Changing a minibinder against a hookworm START domain

The surface this binder covers, on a START domain protein from the hookworm Necator americanus, is a stretch of helix and the loops beside it. The helix presents hydrophobic side chains among lysines and an arginine, while the loops offer a phenylalanine, prolines and exposed backbone. All structures and outcomes described here are predictions from computation, and none has been checked in the laboratory.

The target sequence: MASLDAVAVGDEAMKDLIALVESGEDGWKELWTDDGIVFHTKKGVEPCLVDIIRCRFMLEDTDLATVKAMVTPWLPYRMQWDEILQKCELVEELDKGYRLMHHVTKKKFPLSPRDSVDVVSTVCEPNRVLVSARSVPTAGPAPTSDIIRTYQHLGAYCFCVSGEHNVEFTMYFQCDLNISAPAFIQKLIDKAKPRLMCDKAKSLRRAIKKIQIDAAHLEKW

The starting binder, with four helices and 63 residues: DEVFDEMLDFAREQRRRGRPSARLRRIFRDLGVTLDEFIDAVLEFFRSGRDDADEFIDWINRR

A model of the two together, with the target as the first chain:
Amino acid sequence: MASLDAVAVGDEAMKDLIALVESGEDGWKELWTDDGIVFHTKKGVEPCLVDIIRCRFMLEDTDLATVKAMVTPWLPYRMQWDEILQKCELVEELDKGYRLMHHVTKKKFPLSPRDSVDVVSTVCEPNRVLVSARSVPTAGPAPTSDIIRTYQHLGAYCFCVSGEHNVEFTMYFQCDLNISAPAFIQKLIDKAKPRLMCDKAKSLRRAIKKIQIDAAHLEKW
Amino acid sequence: DEVFDEMLDFAREQRRRGRPSARLRRIFRDLGVTLDEFIDAVLEFFRSGRDDADEFIDWINRR
């Protein structure tokens, strides 16, 4: 069944995220920093050779429960702040509390609107939360002609308590856009990916200070 | 910057040809801007004295 396949994809994605987070700093090359938002890249390994982009920044005066609610895609908060998304919809609830989500992006040069169907899983630890997403090509709504169906190998967050009142937030993005184009187009896309992530990071920093989370969505673990 | 120089060379070559291929027009549809819009934007940006690809991306998305 598609749901059993999707759970296995989710398990594999979380295992890969944990390995990535725990592998240390080897292989990360610094790109740049903007307003306390720090970017690195690391080469991908089989089965996805696409570079992984890491974006890290501080969220002040917040806690893990609040940040988790803000980034959880089936809660109402994600669409209030995530300026990259035009749609974020639950497709199916899976075993182990995993969920299939349909993510659709806005047009933002050099990328036309894209969508993916991703299994999302979460691991909560006392001082750290891990959220992973990976596309499940066999699941969800059929592609439409006006939105490019995309495979996301990894879309992930790792956020950790930092001091008494802060949370260090890390985003990972690894997605093969596979555009057959002149070489400069690929270089341009590679430059644009971290810039879009930077906009997303700045939006989250602003939103954490402004959006009020319903107490029912503040989980404890 | 090397990426912007390549963009500029491309834009100038396409302007000289005057007749872009159907393949290039399809490629640019996937970039969220038409080929003609891209050519015009690159040339406009350069005429303003700018040549940084990262700045260009930010600029074109604010237009």
């Amino acid at each position: 069944m598609a749901s059993l396949d999707a759970v296995a994809v989710g398990d594999e994605a979380m295992k890969d995220l944990i390995a990535l987070v725990e592998s240390g700093e080897d292989g990360w090359k610094e790109l740049w920093t903007d307003d306390g938002i720090v970017f690195h890249t690391k080469k991908g390994v089989e089965p996805c050779l696409v570079d992984i982009i890491r974006c890290r920044f501080m969220l002040e005066d917040t806690d893990l429960a609040t940040v988790k609610a803000m980034v959880t895609p089936w809660l109402p908060y994600r669409m209030q702040w995530d300026e990259i998304l035009q749609k974020c919809e639950l497709v199916e609830e899976l075993d182990k509390g995993y969920r299939l989500m349909h993510h659709v992006t806005k047009k933002k040069f050099p990328l036309s609107p894209r969508d993916s169907v991703d299994v999302v899983s979460t691991v909560c630890e006392p001082n750290r939360v891990l959220v992973s997403a990976r596309s499940v090509p066999t699941a969800g709504p059929a592609p439409t002609s006006d939105i490019i169906r995309t495979y996301q190998h990894l879309g992930a967050y790792c956020f950790c308590v930092s001091g008494e009142h802060n949370v260090e937030f890390t985003m990972y993005f690894q997605c093969d856009l596979n555009i057959s184009a002149p070489a400069f187009i690929q270089k341009l896309i590679d430059k644009a990916k971290p810039r879009l992530m930077c906009d997303k990071a700045k939006s989250l920093r602003r939103a954490i200070k402004k959006i009020q989370i319903d107490a029912a969505h503040l989980e404890k673990w | 910057d090397e990426v912007f120089d390549e963009m500029l060379d491309f834009a100038r070559e396409q302007r000289r040809r005057g007749r872009p291929s159907a393949r290039l027009r399809r490629i640019f549809r996937d970039l969220g801007v038409t080929l003609d819009e891209f050519i015009d934007a690159v040339l406009e940006f350069f005429r303003s004295g700018r040549d940084d690809a990262d700045e260009f991306i930010d600029w074109i998305n604010r237009r």

Each mutant is compared with the parent sequence, meaning the best design up to that point. Changes are always in the binder, and every residue numbered above 100 belongs to the target.

What happens when the binder's fourth helix receives Asp54→Val? Result: The change is computed to be strongly unfavorable. Asp54 forms a salt bridge with target Lys191 and rests against Arg195, whereas the mutant has no reliable bound arrangement. Losing the charge pair may matter in this particular sequence, but there are no new contacts to confirm that.

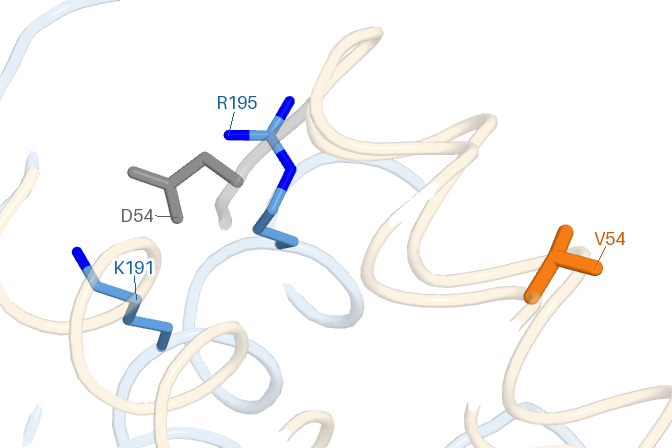
Asp54→Val overlaid on the parent's pose, with the old side chain in gray, the new one in orange, and target Lys191 and Arg195 in blue. Here and below, any dashes link polar atoms that lie close in one sampled model; the discussion ignores those that don't recur across predictions.

How does Glu2→Leu/Arg23→Met/Asp54→Asn/Ile60→Met fare? Result: This mutant is also computed to be strongly unfavorable, and its placement is uncertain. In the parent, Glu2 and Arg23 only graze the target, Asp54 pairs with Lys191, and Ile60 lies against Phe109. Three charges disappear and a branched side chain becomes a flexible one, so the cause cannot be singled out.

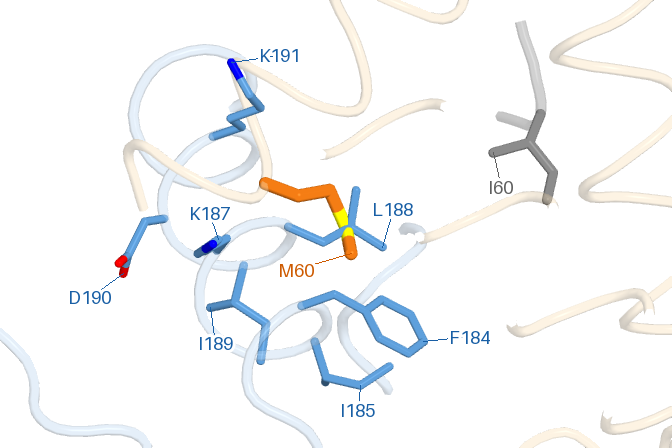
Ile60→Met overlaid on the parent's pose, with target residues including Phe184, Leu188 and Lys191.

What about Phe10→Tyr/Leu31→Gln/Asp54→Glu/Phe56→Val? Result: The set is computed to be highly unfavorable. No dependable complex emerges, even though position 54 stays acidic. Phe10 had covered target Phe184, Leu31 had met Pro110 and Ile185, and Phe56 had touched Phe109. Making these hydrophobic contacts more polar or smaller is a plausible cost.

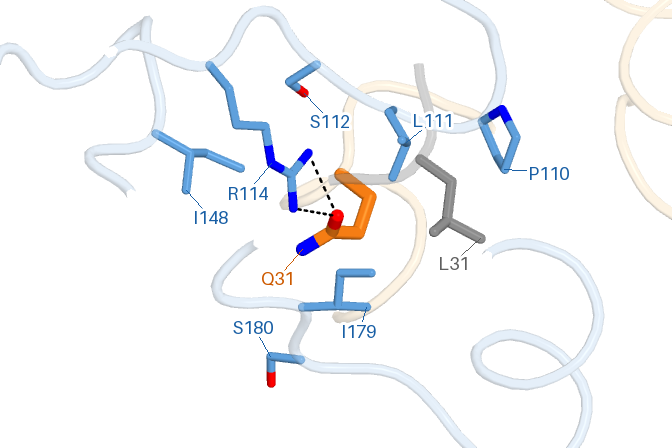
Leu31→Gln, with target residues including Pro110, Leu111 and Ser112.

What follows from Glu6→Gly/Asp30→Leu/Leu31→Ile/Val33→Phe? Result: Together they are computed to be unfavorable. Gly6 gives up both the contact with target Phe184 and the salt bridge to Lys187. Positions 30 and 31 lose their backbone-to-backbone hydrogen bonds with Ser112 and Leu111, and Ile31 keeps Ile185 but leaves Pro110. Phe33 adds a contact with Lys107, which apparently does not compensate for the looser hold on the loop.

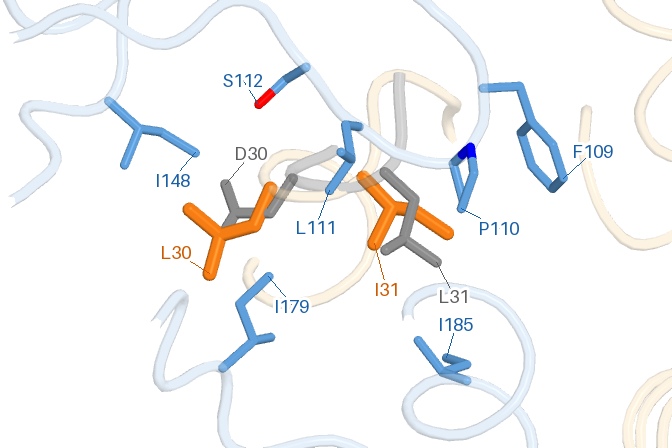
Leu31→Ile and Asp30→Leu, with target Pro110, Leu111, Ser112, Ile148 and Ile185.

What is the effect of Glu6→Gln/Ile27→Ala/Ile60→Val? Result: The combination is computed to be roughly neutral. Gln6 loses the salt bridge to target Lys187 but still rests on Phe184. The smaller Ala27 and Val60 still reach Ala181 and Phe109 respectively, and binder Leu24 picks up Pro182. The packing survives, which suggests that the salt bridge and the extra bulk are dispensable. The parent stays.

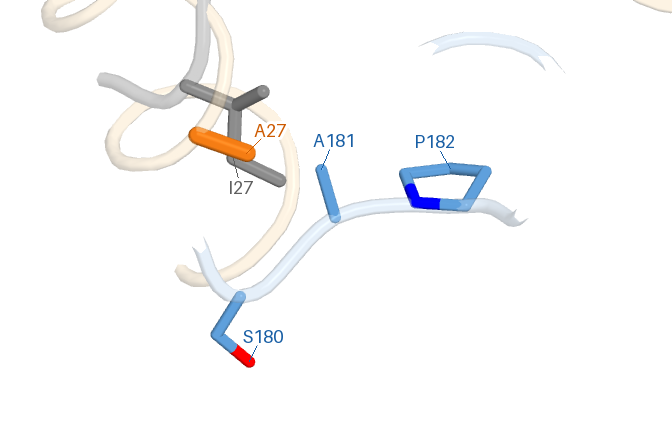
Ile27→Ala, with target Ser180, Ala181 and Pro182.

How does the binder respond to Glu6→Gln/Arg19→Lys/Leu31→Ile? Result: This mutant is computed to be favorable, and it becomes the parent sequence. Ile31 keeps target Pro110, Ile185 and the backbone bond to Leu111, and it adds Phe109. Gln6 stays on Phe184, position 19 has no lasting contact before or after, and Asp54 gains packing against Lys191. A better fit at 31 is a reasonable guess, but the change is not isolated, and Ile31 made fewer contacts in its earlier company.

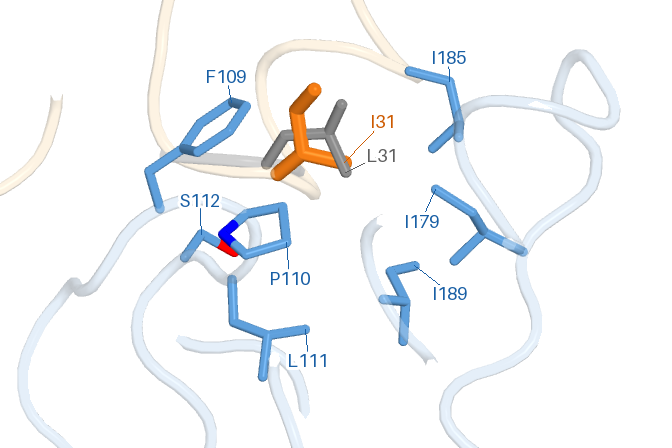
Leu31→Ile, with target Phe109, Pro110, Leu111 and Ile185.

What does Val3→Pro/Asp30→Glu/Ile31→Leu do to this parent? Result: The outcome is computed to be strongly unfavorable. Val3 sat against target Lys187, Leu188 and Lys191, and proline holds none of them. Glu30 keeps the bonds to Ser112 but loses Arg114 and Ile179, while Leu31 retains its neighbors and adds Ile189. Elsewhere, Phe38 leaves Phe184, and Ala53 and Asp54 stop packing on Lys191. The pattern suggests a weakened fit along the target helix.

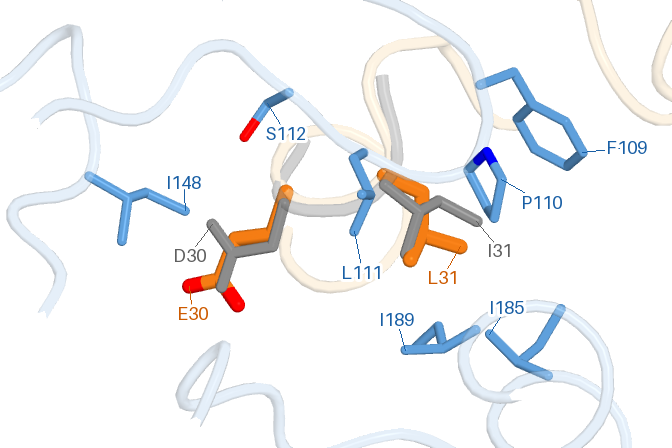
Ile31→Leu and Asp30→Glu, with target Phe109, Pro110, Ser112, Ile185 and Ile189.

And Gln6→Glu/Ile27→Val/Ile60→Val? Result: The effect is computed to be about neutral, so the parent is kept. Glu6 restores the salt bridge with target Lys187, Val27 keeps Ala181 but lets go of Pro182, and Val60 remains on Phe109. Once again, the charge at 6 and modest trimming at 27 and 60 seem to make little net difference.

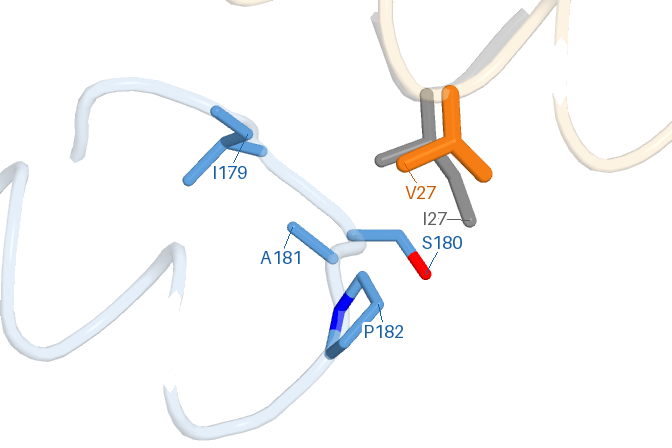
Ile27→Val, with target Ile179, Ser180, Ala181 and Pro182.

Where does Gln6→Asn/Arg23→Glu/Asp54→Tyr lead? Result: It is computed to be very unfavorable, with no trustworthy binding pose. Asparagine shortens the side chain that lay on target Phe184, and Glu23 reverses a charge at the rim near Ala181. Tyrosine puts a large ring where Asp54 paired with Lys191 and Arg195. Any of these could contribute.

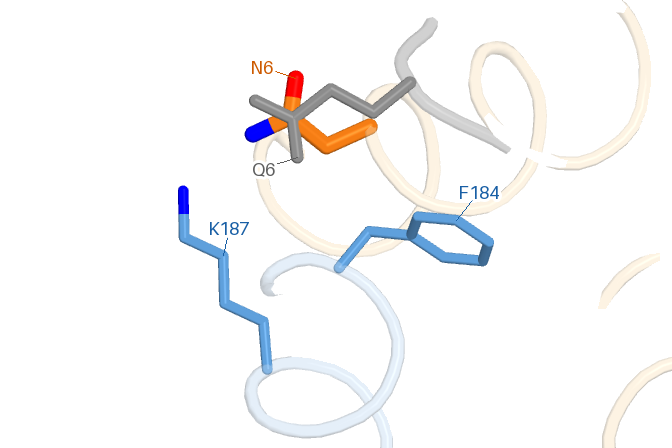
Gln6→Asn overlaid on the parent's pose, with target Phe184 and Lys187.

What comes of Asp30→Ser/Gly32→Trp/Asp58→Tyr? Result: These changes are computed to be strongly unfavorable. Ser30 retains a hydrogen bond to target Ser112, but loses the backbone-to-backbone pairing there along with Arg114, Ile148 and Ile179. Tyr58 gives up the salt bridge to Arg195, and Asp54 packs less on Lys191. Trp32 reaches Lys107 and Phe109, and Ile57 gains Ala192, yet this added packing seems a poor exchange for the lost polar interactions.

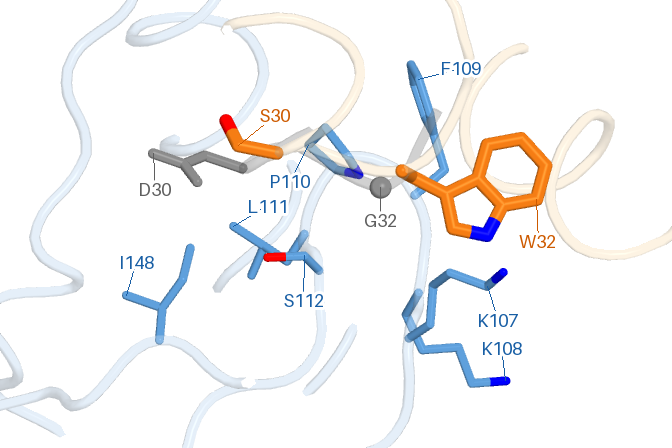
Asp30→Ser and Gly32→Trp, with target Lys107, Phe109, Ser112 and Ile148.

How does Gln6→Glu/Asp54→Ala/Ile57→Tyr compare? Result: The mutant is computed to be much less favorable than its parent, and it finds no convincing position on the target. Glu6 was tolerated earlier, which points toward the other two changes. Ala54 cannot pair with Lys191 or Arg195, and tyrosine may be too bulky for the place Ile57 fills between Phe109 and Leu188.

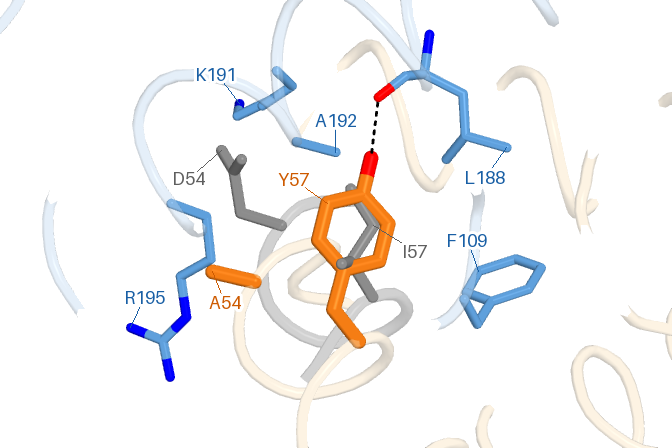
Ile57→Tyr and Asp54→Ala, with target Phe109, Leu188, Lys191 and Arg195.

What happens with Arg23→Leu/Leu24→Glu/Ile27→Ala/Ile60→Val? Result: This set is computed to be favorable, and all four changes pass into the new parent. Leu23 and Glu24 have no persistent target contact, Ala27 only brushes Ser180, Ala181 and Pro182, and Val60 stays on Phe109. Binder Phe38 gains Ile185, while Asp54 loses its packing on Lys191. The contacts do not clearly explain the gain, though a remodeled second helix may let the binder settle differently.

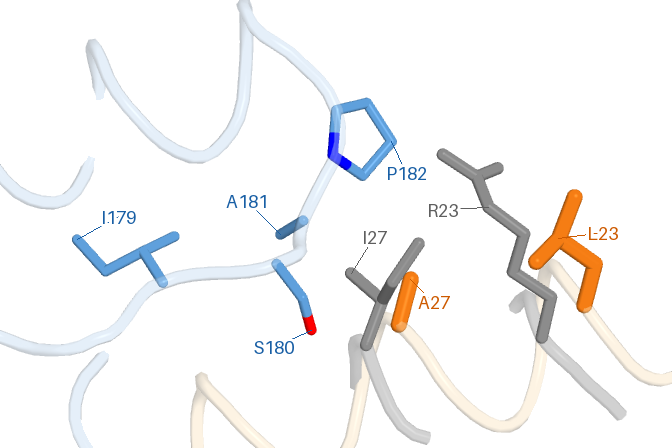
Ile27→Ala and Arg23→Leu, with target Ile179, Ser180, Ala181 and Pro182.

What is the effect of Phe28→Leu/Asp30→Glu/Ala53→Val/Asn61→Tyr? Result: The combination is computed to be unfavorable. Leu28 no longer reaches target Ile185. In this parent, Asp30 also hydrogen bonds to Ser180 and Ala181; the longer Glu30 keeps part of that network but loses Ala181 and trades Ile179 for Ile148. Val53 stays on Lys191, Tyr61 adds Arg195 and Leu196, and Ile57 gains Lys191 and Arg195, but Val3 slips off Leu188 and Lys191. Gains on the fourth helix may come at the expense of the first two.

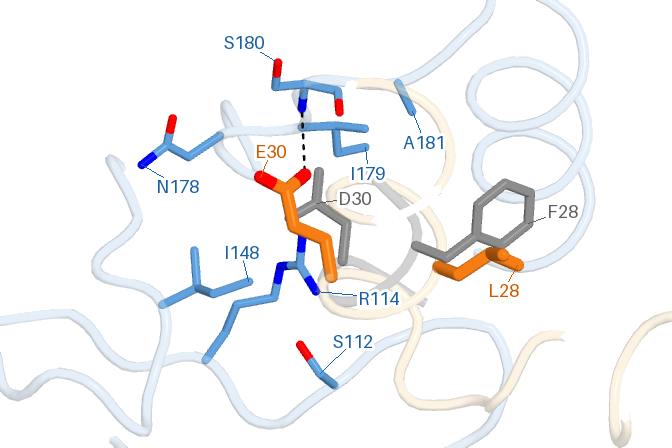
Asp30→Glu and Phe28→Leu, with target Ser112, Arg114, Ile179, Ser180 and Ala181.

How about Met7→Phe/Phe10→Ser/Ile31→Lys/Asp58→Glu? Result: This one is computed to be severely unfavorable, and the bound geometry becomes unreliable. Met7 and Phe10 had covered target Phe184, with Met7 also on Leu188. Ile31 had met Pro110 and Ile185, and Asp58 had paired with Arg195. Removing a ring at 10 and placing a charge against hydrophobic residues at 31 are likely liabilities, although neither is tested alone.

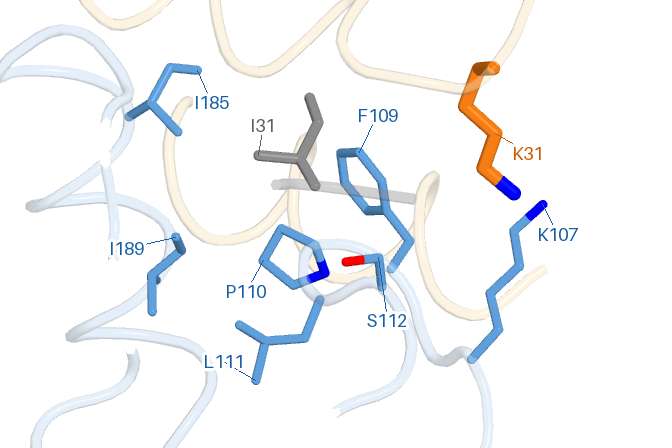
Ile31→Lys overlaid on the parent's pose, with target Phe109, Pro110 and Ile185.

What does Asp54→Val do in the current parent? Result: Here the change is computed to be favorable, and it is carried forward. The salt bridges to target Lys191 and Arg195 give way to packing against the same residues. Lysine and arginine have long hydrocarbon stems that can suit a small hydrophobic partner. Since the identical change was strongly unfavorable in the starting binder, its effect depends on the rest of the sequence. Perhaps the intervening changes secure the pose well enough to spare the charge pairs.

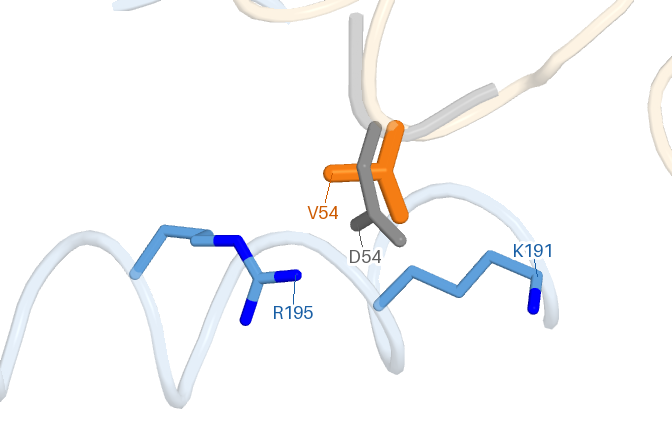
Asp54→Val, with target Lys191 and Arg195.

How does Phe4→Trp/Phe28→Glu/Asp51→Ser fare? Result: It is computed to be essentially neutral and is not adopted. Positions 4 and 51 have no stable target contact in either form. Glu28 loses Ile185, as does Phe38, and Ile57 leaves Phe109, while Leu23 gains Pro182. The contacts do not explain why these losses cost so little, but Phe28 appears not to be essential.

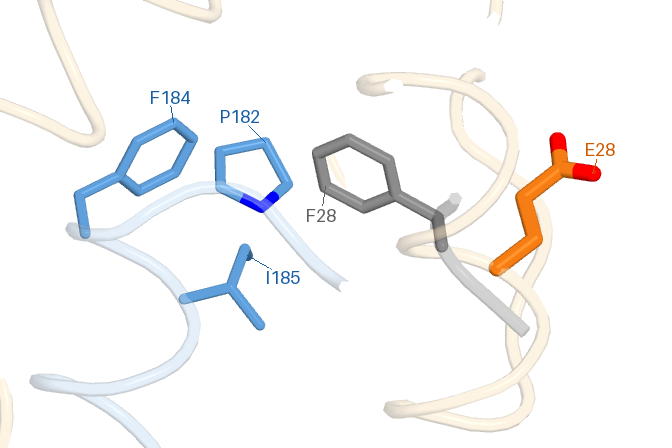
Phe28→Glu, with target Pro182, Phe184 and Ile185.

What follows from Ala53→Pro? Result: The change is computed to make little difference, and the parent stays. Proline rests on target Lys191 as alanine did, and it is probably tolerated because the site lies near the start of a helix. Across the interface, Asp30 gains Ile148 and Ile31 regains its backbone bond to Leu111, while Arg29 loses a bond to Ser112.

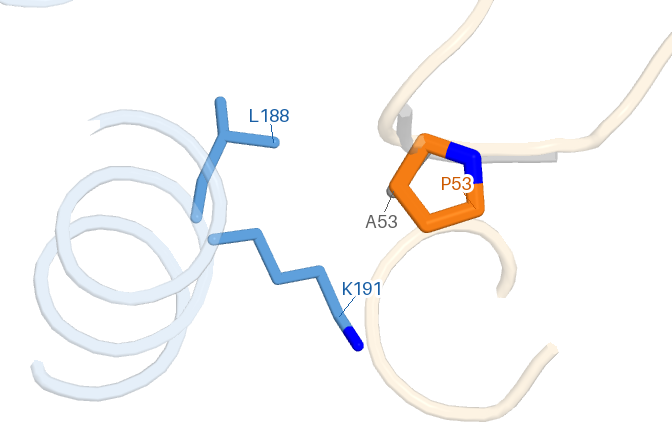
Ala53→Pro, with target Leu188 and Lys191.

What about Glu2→Gln/Phe10→Leu/Arg29→Tyr/Phe38→Leu? Result: The mutant is computed to be strongly unfavorable, with no well-defined complex. In the parent, Glu2 pairs with target Lys187 and the Arg29 backbone bonds to Ser112. Phe10 lies on Phe184, and Phe38 spans Phe109 and Ile185. Shrinking both rings may leave the hydrophobic center underfilled, though the other changes could share the blame.

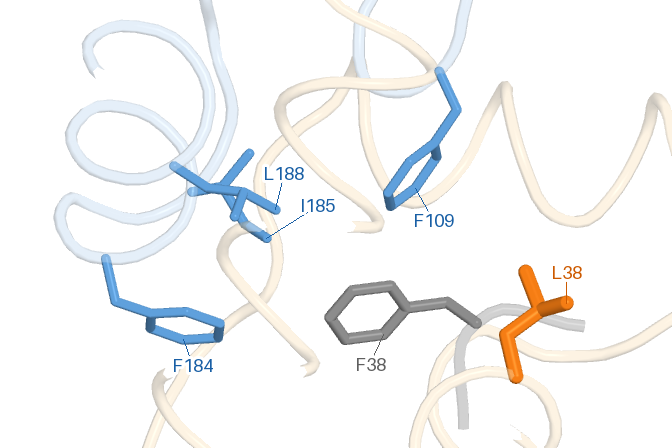
Phe38→Leu overlaid on the parent's pose, with target Phe109, Phe184, Ile185 and Leu188.

The best design overall carries Glu6→Gln/Arg19→Lys/Arg23→Leu/Leu24→Glu/Ile27→Ala/Leu31→Ile/Asp54→Val/Ile60→Val. It is computed to be far more favorable than the starting binder, and its interface is modeled with confidence.

Its sequence: DEVFDQMLDFAREQRRRGKPSALERRAFRDIGVTLDEFIDAVLEFFRSGRDDAVEFIDWVNRR

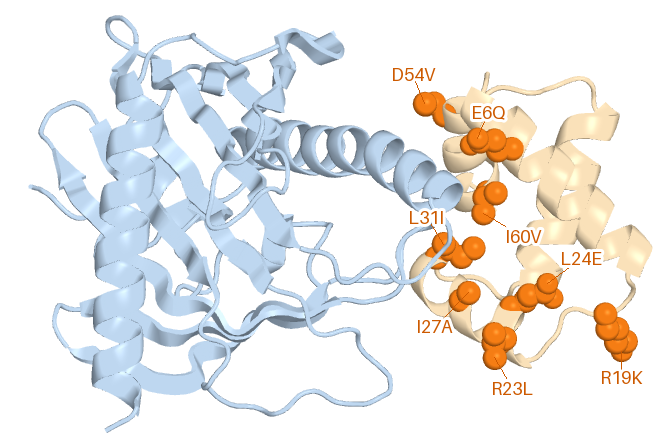
The whole final complex, with the target in pale blue, the binder in pale orange, and side chains that differ from the start as orange spheres.

The predictions favor a binder that covers this target's hydrophobic center. Val3, Met7 and Phe10 lie along Phe184 and Leu188, and Ile31 meets Pro110 and Ile185. Val33, Phe38, Phe56, Ile57 and Val60 surround Phe109. Aromatic rings at 10 and 38 and branched hydrophobic side chains at 3, 31 and 57 are the best-supported choices, although the evidence comes from combined changes.

At the loops, the predictions favor precise hydrogen bonding. Asp30 pairs with the backbone of Ser112, forms a salt bridge with Arg114, and bonds to the backbones of Ser180 and Ala181, while Asn61 bonds to the backbone of Phe109. Every mutant that replaced Asp30 fared worse, even with glutamate.

The rim is more permissive in these models. Position 6 takes glutamine or glutamate, 27 and 60 can be small, and 53 accepts alanine or proline. Valine at 54 is favored against Lys191 and Arg195, but only in the later sequence. The predictions argue against polar residues at 10 and 31, proline at 3, and adding large rings at the expense of the loop's hydrogen bonds.